Researcher: The target is the bacterial UPF0225 protein AUP42_11425: MAKADAISPCPCGAPKIFGKCCGELLSGKRKASTAEQLMRSRYSAFVTSDADYLLATLAPEKASGFDPEQIKADHNEWLGLEIIATHKGGILDQHGMVEFIARFRDNGRDHALHEISRFERRNGHWLYIDGEFPETSPGNITASPTNTGRNDPCPCGSGKKYKKCCG

The starting antibody Fv, numbered sequentially along each chain, is: VH: EVQLVQSGAEVKKPGESLKISCKGSGYHFINNNIGWVRQMPGKGLEWMGYISPKNGITRYSEKFKVQVTISADKSISTAYLQWSSLKASDTAMYYCARDGGFLYMISALDVWGQGTLVTVSS VL: DIVMTQTPLSLSVTPGQPASISCRSSQSLLHSNGKTYVHWYLQKPGQSPQLLIYEVSKRASGVPDRFSGSGSGTDFTLKISRVEAEDVGVYYCMQIHKYKSTFGQGTKVEIK

Backbone model:
């Protein structure tokens, strides 16, 4: 497993070295100040197989569904993170949404993880809550009506209008 | 549309081996866990375990962990449930179901296969 | 070893009347913030199970609003505000604890 070196480019794709970017968050030197920062740090935690960070930044009520053994068993080559859109999640917000595509290679095949993720600030800390798949994504389809109810009709409205927002 | 299609009904004798299949379509198979559920005749649902097709990790109910093997072949989007030596008490309907949880998360079983009836009799 | 106990095991309901099904876990499913995960499924006669309610109270896509779920800790309830003929079948609760799941015994709902 290749670790992200402190002077290497940050896995999250921001134009910074790891030690001055997600490395500060994973080490606990800083807390994410925005939902996007948290999302980028969680992606870097996937790249570096940091199951403890992923659990620590997950809403506690979702913890029983998180299986850290799967992180340890992964042999993915992570190919990058692309932030598509954000809705709220700023330094003064209590809620935020981040739409992203994370790409990885497994057994010579490339895969794309396309998610609109929900975040909440609780007791001063951003936490990942859950996510949904955009209707136009080739990803998973879930029976998750609450995620559509949490989608403020910013540019795209609820999940059915994602394609219009991004098209 | 998301679908899980299971292999056909089986009639076997005690001591024989069996491997039944569950093929997923309409989504990226490796993104979700696949669970297996037993329903004995006239009885309720019993959770047996799951597999993550992405990395092969399995979790089993204590009742079933030495009784069956759960596996997957992600190259053909297929999960399997198998016995090395069937017993008459294995007679049941077996369902596969997709866990709707996103990557490494465990949640509700949102899409179900049609079931595979396994009958074990001498 | 979580055991989920459903009551009643059988329920006969006049069409249009409410129904209530309870599910109790053998130990508290509370997280440190008081939240838990219980899901509800319906198996209609001759069919595969289908998801009704997930995460205690969230309705799955296409599920009518006459179905609602509630509860916390050890006690969870599924309610049908007005039972219709299509609601006949066996209802199961299911919990997730430490990566493993357990179904309740099921509650058979019939029209009388």
């Amino acid at each position: 497993m290749a670790k992200a070196d402190a002077i290497s480019p940050c896995p999250c794709g921001a134009p910074k070295i790891f030690g001055k970017c997600c490395g500060e968050l994973l080490s606990g030197k800083r807390k994410a100040s925005t939902a996007e920062q948290l999302m980028r740090s969680r992606y870097s935690a996937f790249v570096t197989s940091d199951a403890d960070y992923l659990l620590a930044t997950l809403a506690p009520e979702k913890a029983s569904g998180f299986d850290p053994e799967q992180i340890k068993a992964d042999h993915n080559e992570w190919l990058g993170l692309e932030i598509i859109a954000t809705h709220k999640g700023g330094i003064l917000d209590q809620h935020g949404m981040v739409e992203f595509i994370a790409r990885f290679r497994d057994n010579g095949r490339d895969h794309a993880l396309h998610e609109i993720s929900r975040f909440e600030r609780r007791n001063g800390h951003w936490l990942y809550i859950d996510g949904e798949f955009p209707e136009t994504s080739p990803g998973n389809i879930t029976a998750s009506p609450t995620n559509t109810g949490r989608n403020d009709p910013c540019p795209c409205g609820s999940g059915k209008k994602y394609k219009k927002c991004c098209g | 549309e998301v679908q899980l299609v299971q292999s056909g009904a089986e009639v076997k004798k005690p001591g024989e081996s069996l491997k039944i299949s569950c093929k997923g379509s309409g989504y990226h198979f490796i993104n979700n866990n696949i669970g297996w559920v037993r329903q004995m005749p006239g009885k309720g649902l019993e959770w047996m375990g799951y597999i993550s097709p992405k990395n092969g990790i399995t979790r089993y109910s204590e009742k079933f962990k030495v009784q069956v093997t759960i596996s997957a072949d992600k190259s053909i989007s297929t999960a399997y449930l198998q016995w090395s030596s069937l017993k008459a008490s294995d007679t049941a309907m077996y369902y596969c179901a997709r866990d709707g949880g996103f990557l490494y998360m465990i949640s509700a079983l949102d899409v179900w296969g049609q079931g595979t009836l396994v009958t074990v009799s001498s | 070893d979580i055991v989920m106990t459903q009551t009643p095991l059988s329920l006969s309901v006049t069409p249009g009347q409410p129904a209530s099904i309870s599910c109790r876990s053998s130990q508290s499913l509370l997280h440190s913030n008081g939240k838990t995960y219980v899901h509800w499924y319906l198996q209609k006669p001759g069919q595969s199970p289908q998801l009704l309610i997930y995460e205690v109270s969230k309705r799955a896509s296409g599920v009518p609003d006459r179905f609602s779920g509630s509860g916390s800790g050890t006690d969870f309830t599924l309610k049908i505000s007005r039972v219709e003929a299509e609601d006949v079948g066996v209802y199961y609760c299911m919990q997730i604890h430490k990566y493993k799941s357990t179904f309740g015994q099921g509650t058979k709902v019939e029209i009388k």

Modeller: All structures and effects here are computed predictions, with no binding measurements behind them.

Researcher: What do heavy-chain p.Asn55Gln and p.Arg98Gln do together?

Modeller: They are expected to reduce affinity. One lengthens a CDR-H2 amide and the other removes a positive charge at the base of CDR-H3. Neither the start nor this variant docks reliably, so contacts cannot explain the result. The start remains the incumbent.

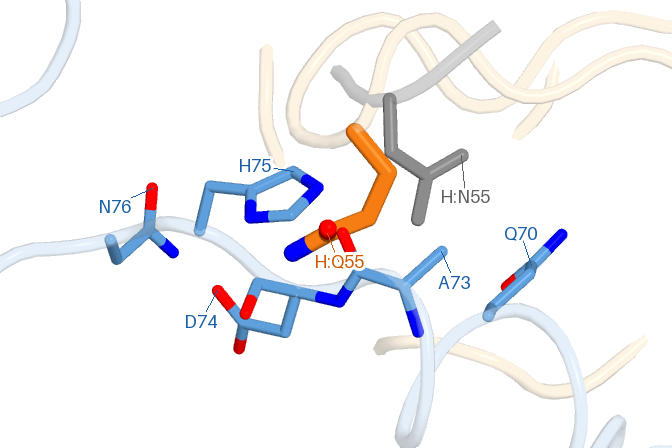
Heavy-chain p.Asn55Gln, old side chain gray and new orange, with target Gln70, Ala73 and Asp74 in blue. Only one of the repeated predictions is pictured each time, with dashes for its possible hydrogen bonds; the text goes by what most predictions agree on, which may be fewer bonds.

Researcher: And heavy-chain p.Asn55Asp with p.Tyr104Phe?

Modeller: This pair is also expected to reduce affinity, so the start stays. It adds a negative charge to CDR-H2 and takes a hydroxyl from CDR-H3, but the placement remains too uncertain to interpret.

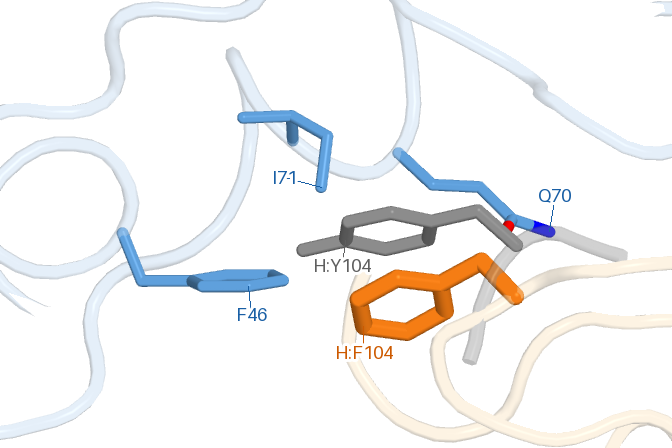
Heavy-chain p.Tyr104Phe, overlaid on the variant's pose, with target Phe46, Gln70 and Ile71.

Researcher: What about light-chain p.Lys35Asn?

Modeller: It is expected to enhance affinity and becomes the incumbent. The antibody now has a credible placement, with this CDR-L1 asparagine just grazing target Ser64. So slight a contact suggests that removing lysine's length or charge matters more than anything the amide adds.

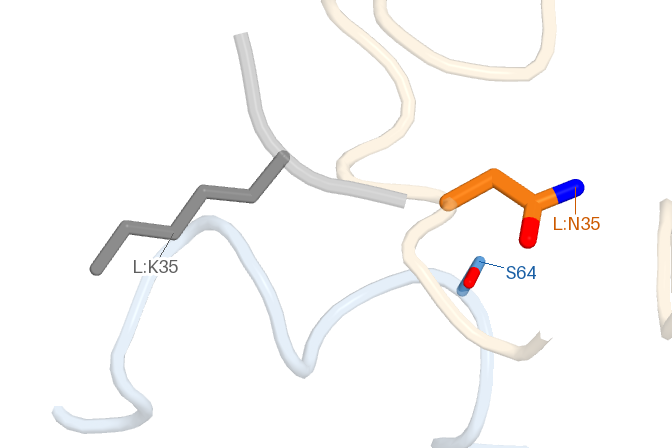
Light-chain p.Lys35Asn, overlaid on the variant's pose, with target Ser64.

Researcher: How does heavy-chain p.Tyr104Asn fare?

Modeller: A large reduction in affinity is expected, and the incumbent stands. The tyrosine packs against target Phe46, Gln70, Ile71 and Asp74, hydrogen-bonds to Asp74, and pairs its backbone with that of Asp67. With asparagine, no reliable complex emerges. A small polar amide may be a poor match for the hydrophobic part of that patch.

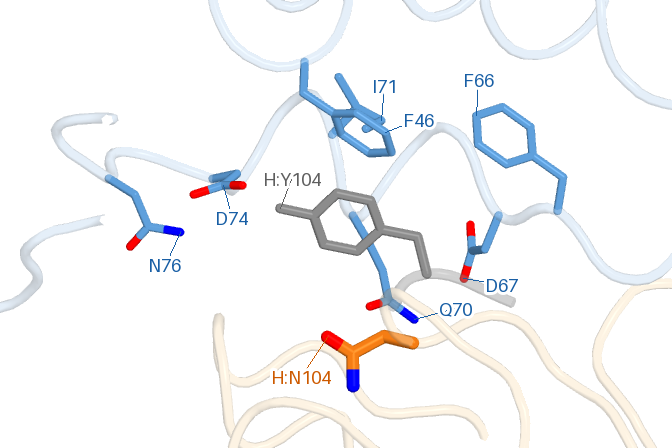
Heavy-chain p.Tyr104Asn, overlaid on the incumbent's pose, with target Phe46, Ile71 and Asp74.

Researcher: What happens with light-chain p.Glu55Asp and p.Tyr99Asp?

Modeller: They are expected to reduce affinity sharply and are dropped. In the incumbent, CDR-L2 Glu55 forms a salt bridge with target Lys62, though it lies near target Asp130. CDR-L3 Tyr99 rests on target Phe66, Asp67 and Pro68 and hydrogen-bonds to the Phe66 backbone. The variant's docking is uncertain. Shortening the salt-bridging acid or putting a carboxylate beside target Asp67 could each be responsible.

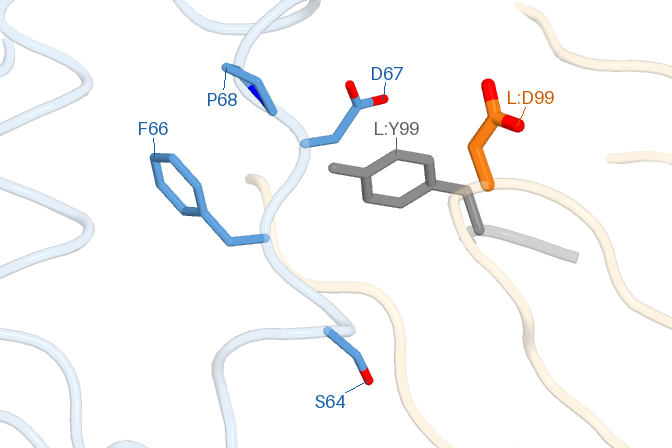
Light-chain p.Tyr99Asp with target Phe66, Asp67 and Pro68.

Researcher: And heavy-chain p.Ile57Glu?

Modeller: This is expected to reduce affinity greatly, so isoleucine stays. It lies in CDR-H2 against target Gln70 and Ala73, whereas glutamate leaves the antibody without a dependable placement. An acid probably sits badly on a target stretch already carrying Asp67, Glu69 and Asp74.

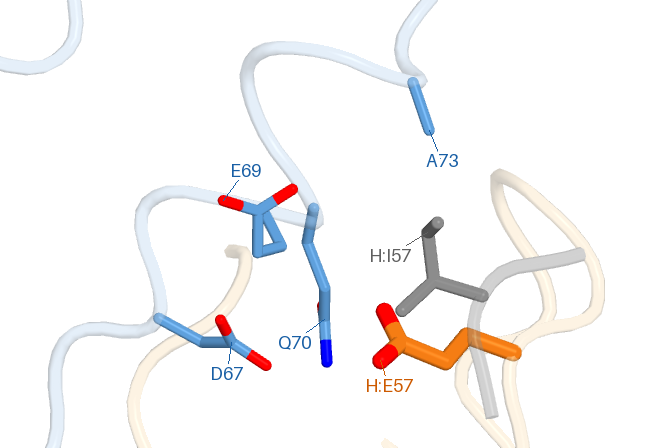
Heavy-chain p.Ile57Glu with target Glu69, Gln70 and Ala73.

Researcher: What of heavy-chain p.Ser52Ile with light-chain p.Asn33Arg?

Modeller: Reduced affinity is expected, and neither is kept. Heavy-chain Ser52 hydrogen-bonds to target Gln70, while light-chain Asn33 only brushes target Ala63. The variant cannot be placed with confidence. Isoleucine's side chain cannot make the serine's bond, a plausible cost, but the bulky, charged arginine may contribute too.

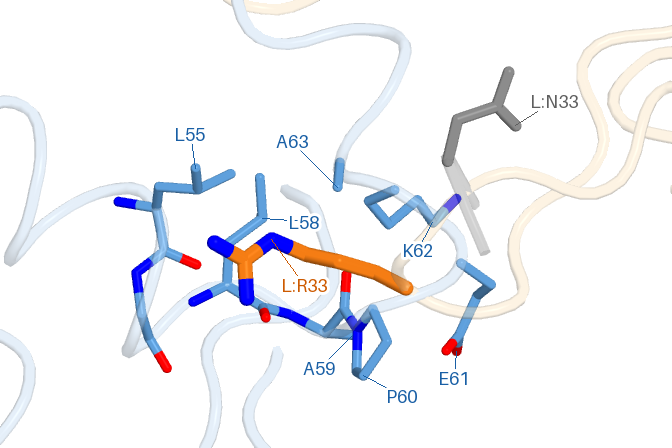
Light-chain p.Asn33Arg, overlaid on the incumbent's pose, with target Pro60, Glu61 and Ala63.

Researcher: Suppose heavy-chain p.Tyr50Gln accompanies light-chain p.Tyr99Ile.

Modeller: That is expected to reduce affinity substantially, leaving the incumbent in place. Heavy-chain Tyr50 hydrogen-bonds to target Asp67, and light-chain Tyr99 covers the same target loop from Phe66 to Pro68. With both rings gone, no convincing pose remains. Glutamine may not reach Asp67, although the two effects cannot be separated.

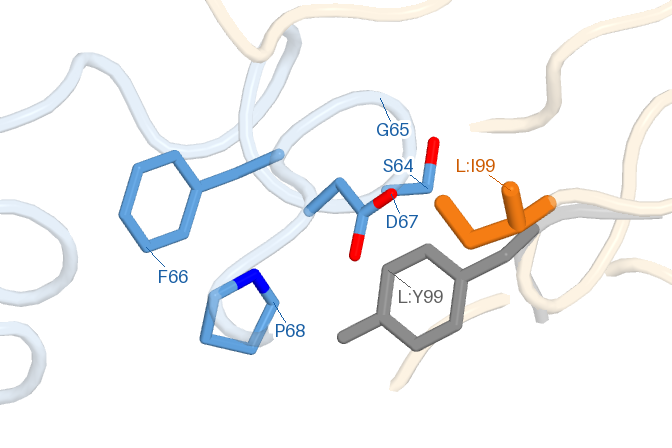
Light-chain p.Tyr99Ile with target Phe66, Asp67 and Pro68.

Researcher: How about heavy-chain p.Ile57Val with light-chain p.Thr36Ser?

Modeller: The pair is expected to enhance affinity, and both carry forward. Each trims one carbon. Valine meets target Glu69 and Gln70 instead of Gln70 and Ala73, while serine gives up threonine's faint contacts with target Glu61 and Ser64. In the heavy chain, Asn33 gains a hydrogen bond to target Gln70, Asn55 packs against target Asp74, and Arg59 forms a salt bridge with target Glu69. Light-chain Tyr99 loses its bond to the target Phe66 backbone. The heavy chain may be settling more closely, but neither mutation can be credited alone.

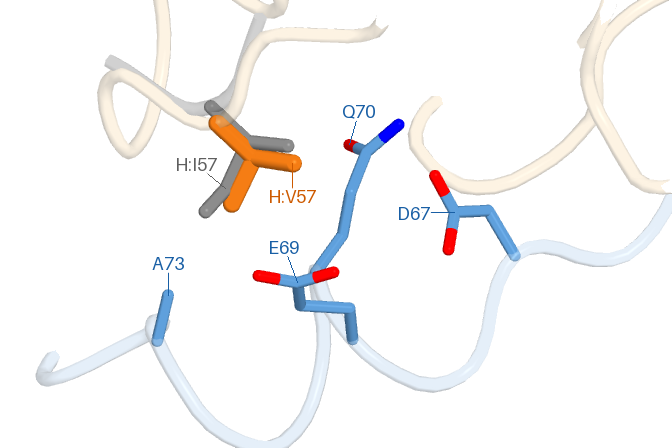
Heavy-chain p.Ile57Val with target Glu69, Gln70 and Ala73.

Researcher: What do heavy-chain p.Gly100Arg and p.Phe102Arg do?

Modeller: Enhanced affinity is expected, making this the incumbent. In CDR-H3, Arg102 lies against target Phe133 as the phenylalanine did, and position 100 has no stable contact before or after. Heavy-chain Tyr50 gains a hydrogen bond to target Gln70. Extra positive charge may suit nearby target Glu132 and Glu135, though the direct contacts explain little.

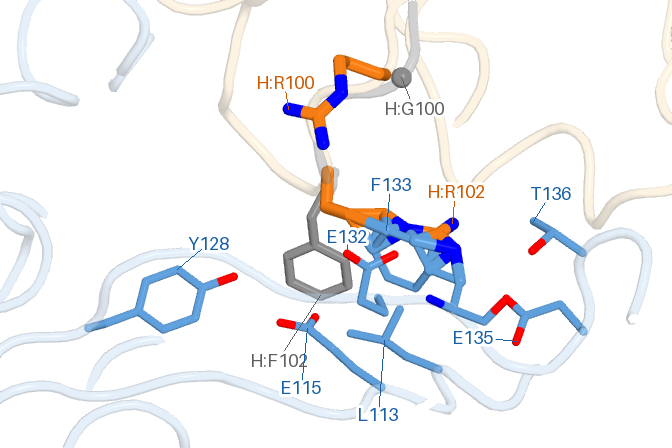
Heavy-chain p.Gly100Arg and p.Phe102Arg with target Glu132, Phe133 and Glu135.

Researcher: And heavy-chain p.Lys54Arg with p.Tyr104Lys?

Modeller: They are expected to reduce affinity severely and are discarded. CDR-H2 Lys54 has a salt bridge to target Asp74, a hydrogen bond to target Asn76 and packing against target Phe104. Heavy-chain Tyr104 sits among target Phe46, Phe66 and Ile71. The variant has no trustworthy pose. Burying lysine's charge among those hydrophobic residues is a likely penalty, and arginine could also disturb the bonds at 54.

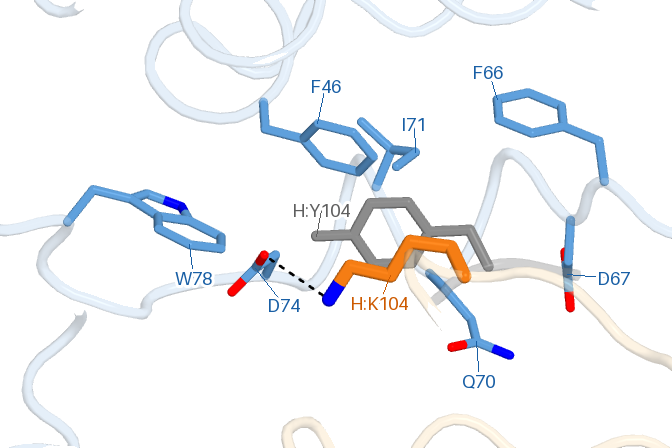
Heavy-chain p.Tyr104Lys with target Phe46, Phe66 and Ile71.

Researcher: What follows from light-chain p.Asn33Leu and p.Tyr99Phe?

Modeller: Affinity is expected to stay about the same, so the incumbent holds. Leucine touches target Pro60 as asparagine did, and phenylalanine keeps the packing against target Phe66, Asp67 and Pro68, suggesting that the hydroxyl is dispensable here. Heavy-chain Tyr27 picks up target Thr136, while heavy-chain Tyr50 loses its bond to target Gln70.

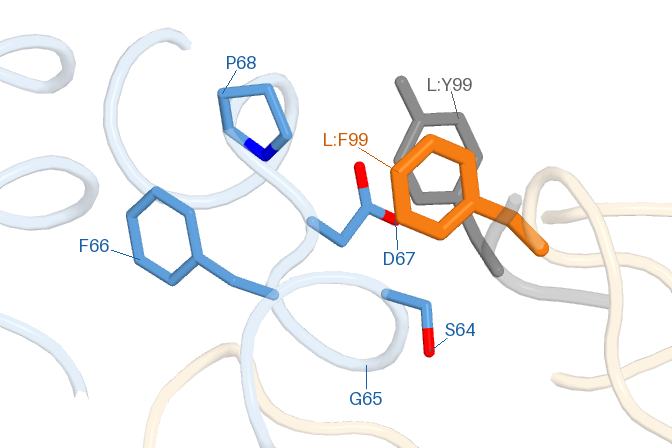
Light-chain p.Tyr99Phe with target Phe66, Asp67 and Pro68.

Researcher: What does heavy-chain p.Tyr104Phe do by itself?

Modeller: It is expected to reduce affinity and is not adopted. Phenylalanine retains the backbone bond to target Asp67 and most of the packing, but loses the hydrogen bond to target Asp74 and the contact with target Phe66. When a ring occupies this site, it seems to benefit from a hydroxyl anchoring it to the acid.

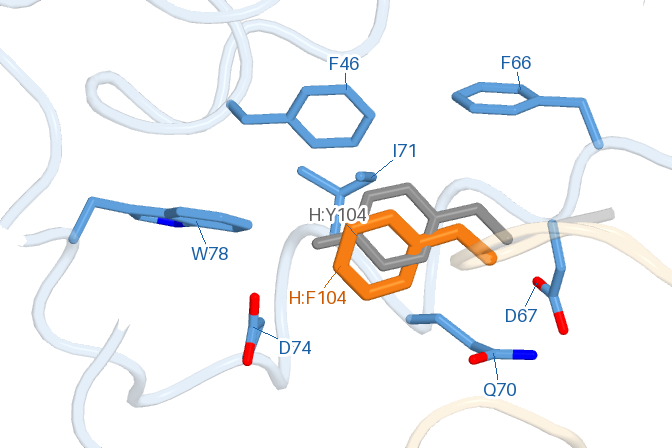
Heavy-chain p.Tyr104Phe with target Phe46, Phe66 and Asp74.

Researcher: And heavy-chain p.Asn55Tyr?

Modeller: The expected effect is reduced affinity, so asparagine stays. It hydrogen-bonds to target Asp74 and to both the side chain and backbone of target Gln70. Tyrosine preserves the packing but none of those bonds. Heavy-chain Lys54 also loses its links to target Asp74 and Asn76, and heavy-chain Leu103 leaves target Leu113. New hydrogen bonds elsewhere, to target Arg42 and Ser64, apparently fail to compensate.

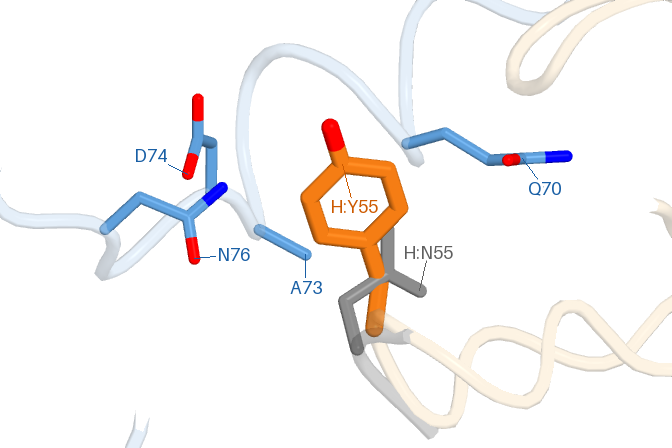
Heavy-chain p.Asn55Tyr with target Gln70, Asp74 and Asn76.

Researcher: How does light-chain p.Tyr37Leu compare?

Modeller: It is expected to enhance affinity and becomes the incumbent. The CDR-L1 tyrosine packs against target Lys62, and leucine touches both Lys62 and Ser64. Light-chain Ser36 now reaches target Glu61, light-chain Lys98 pairs backbones with target Ser64, and heavy-chain Arg59 meets target Asp67. The smaller side chain plausibly lets the light chain draw closer to this helix.

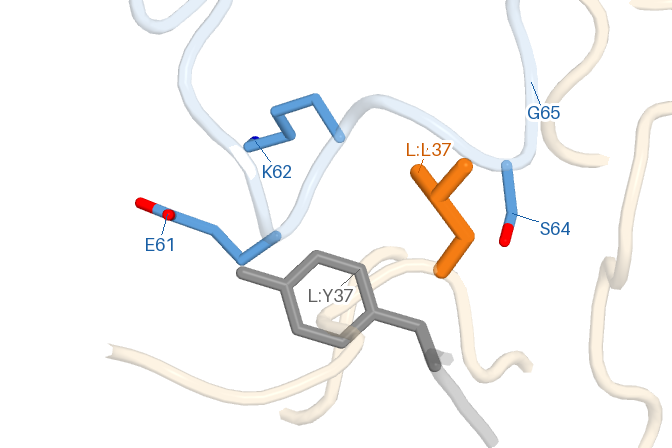
Light-chain p.Tyr37Leu with target Glu61, Lys62 and Ser64.

Researcher: What about heavy-chain p.Tyr104Gly with light-chain p.Tyr99Val?

Modeller: Together they are expected to enhance affinity, and both are kept. Glycine gives up the ring's packing and its bond to target Asp74, retaining only the backbone bond to target Asp67. Valine keeps a backbone bond to target Ser64 and shifts the packing from target Asp67 and Pro68 to Gly65, Phe66 and Asp67.

In the heavy chain, Asn31 gains a hydrogen bond to the target Ala112 backbone and touches Leu113, while Arg100 bonds to the target Gly131 backbone. Heavy-chain Asn55 loses one bond to target Gln70, and heavy-chain Arg59 its packing against target Asp67. Removing two rings may let the loops reseat, and glycine, unlike asparagine or lysine, brings no polar side chain to the hydrophobic patch. Neither mutation is isolated, however.

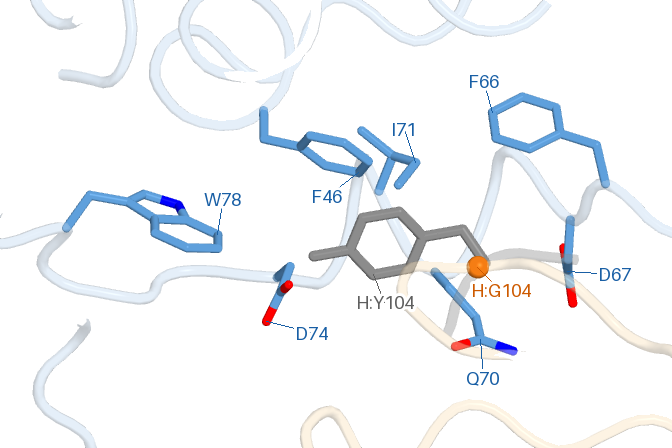
Heavy-chain p.Tyr104Gly with target Phe46, Asp67 and Asp74.

Researcher: And heavy-chain p.His28Glu with p.Arg100Lys?

Modeller: Expected affinity is essentially unchanged, and the incumbent remains. CDR-H1 His28 skims target His111 and Ala112, whereas glutamate packs against His111 and hydrogen-bonds to it. Lysine keeps the salt bridge that arginine now makes with target Glu132 but loses the Gly131 backbone bond. Heavy-chain Lys54 adds packing against target Asn76. The gains and loss may cancel.

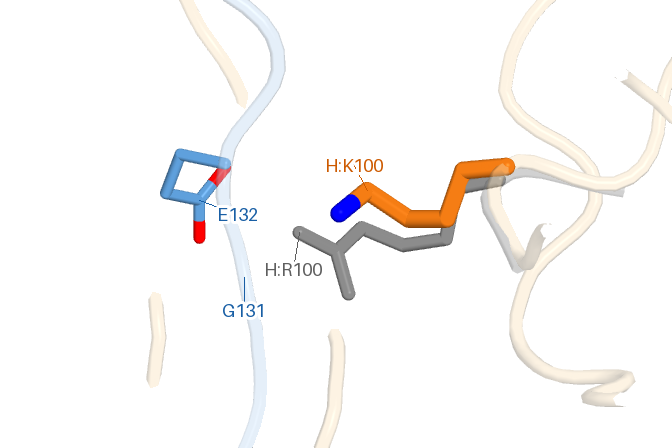
Heavy-chain p.Arg100Lys with target Gly131 and Glu132.

Researcher: Which design is best overall?

Modeller: The one carrying heavy-chain p.Ile57Val, p.Gly100Arg, p.Phe102Arg and p.Tyr104Gly with light-chain p.Lys35Asn, p.Thr36Ser, p.Tyr37Leu and p.Tyr99Val. This set is expected to enhance affinity greatly over the start, and its interface is confidently predicted. The sequence is: VH: EVQLVQSGAEVKKPGESLKISCKGSGYHFINNNIGWVRQMPGKGLEWMGYISPKNGVTRYSEKFKVQVTISADKSISTAYLQWSSLKASDTAMYYCARDRGRLGMISALDVWGQGTLVTVSS VL: DIVMTQTPLSLSVTPGQPASISCRSSQSLLHSNGNSLVHWYLQKPGQSPQLLIYEVSKRASGVPDRFSGSGSGTDFTLKISRVEAEDVGVYYCMQIHKVKSTFGQGTKVEIK

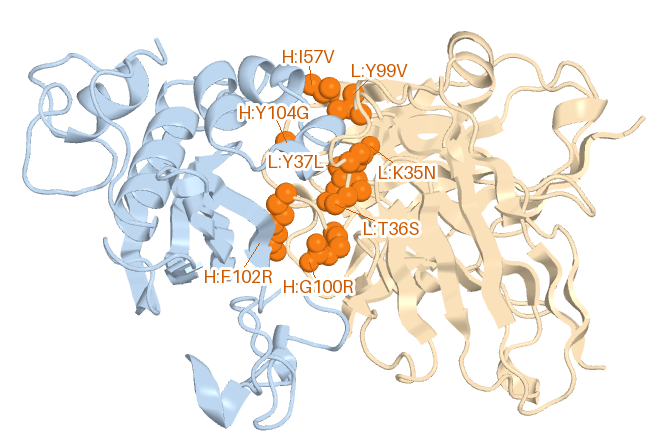
The whole final complex, target pale blue and binder pale orange, with side chains that differ from the start as orange spheres.

Researcher: What does this target want from a binder?

Modeller: The predictions favor a hydrogen-bond network around target Gln70, supplied by heavy-chain Asn33, Tyr50, Ser52 and Asn55, with a compact hydrophobic Val57 alongside. They also favor complementary charges. Heavy-chain Lys54, Arg59, Lys74 and Arg100 pair with target Asp74, Asp67, Asp106 and Glu132 respectively, and light-chain Glu55 and Lys58 with target Lys62 and Asp130.

In CDR-H3, heavy-chain Arg102 and the hydrophobic Leu103 and Met105 cover target Phe133, Leu113, Phe46 and Phe66. The target stretch from Glu61 to Asp67 is held through backbone bonds from heavy-chain Gly104 and Ile106 and light-chain Ser36, Lys98 and Val99. Smaller side chains are favored there: asparagine at light-chain 35, leucine at light-chain 37, and heavy-chain Gly104 together with light-chain Val99.

The predictions argue against an acid at heavy-chain 57, a bulky ring at heavy-chain 55, and asparagine or phenylalanine in place of heavy-chain Tyr104. On the weaker evidence of paired mutations, they also disfavor lysine at heavy-chain 104, aspartate at light-chain 99, and giving up the hydrogen bonds of heavy-chain Tyr50 and Ser52.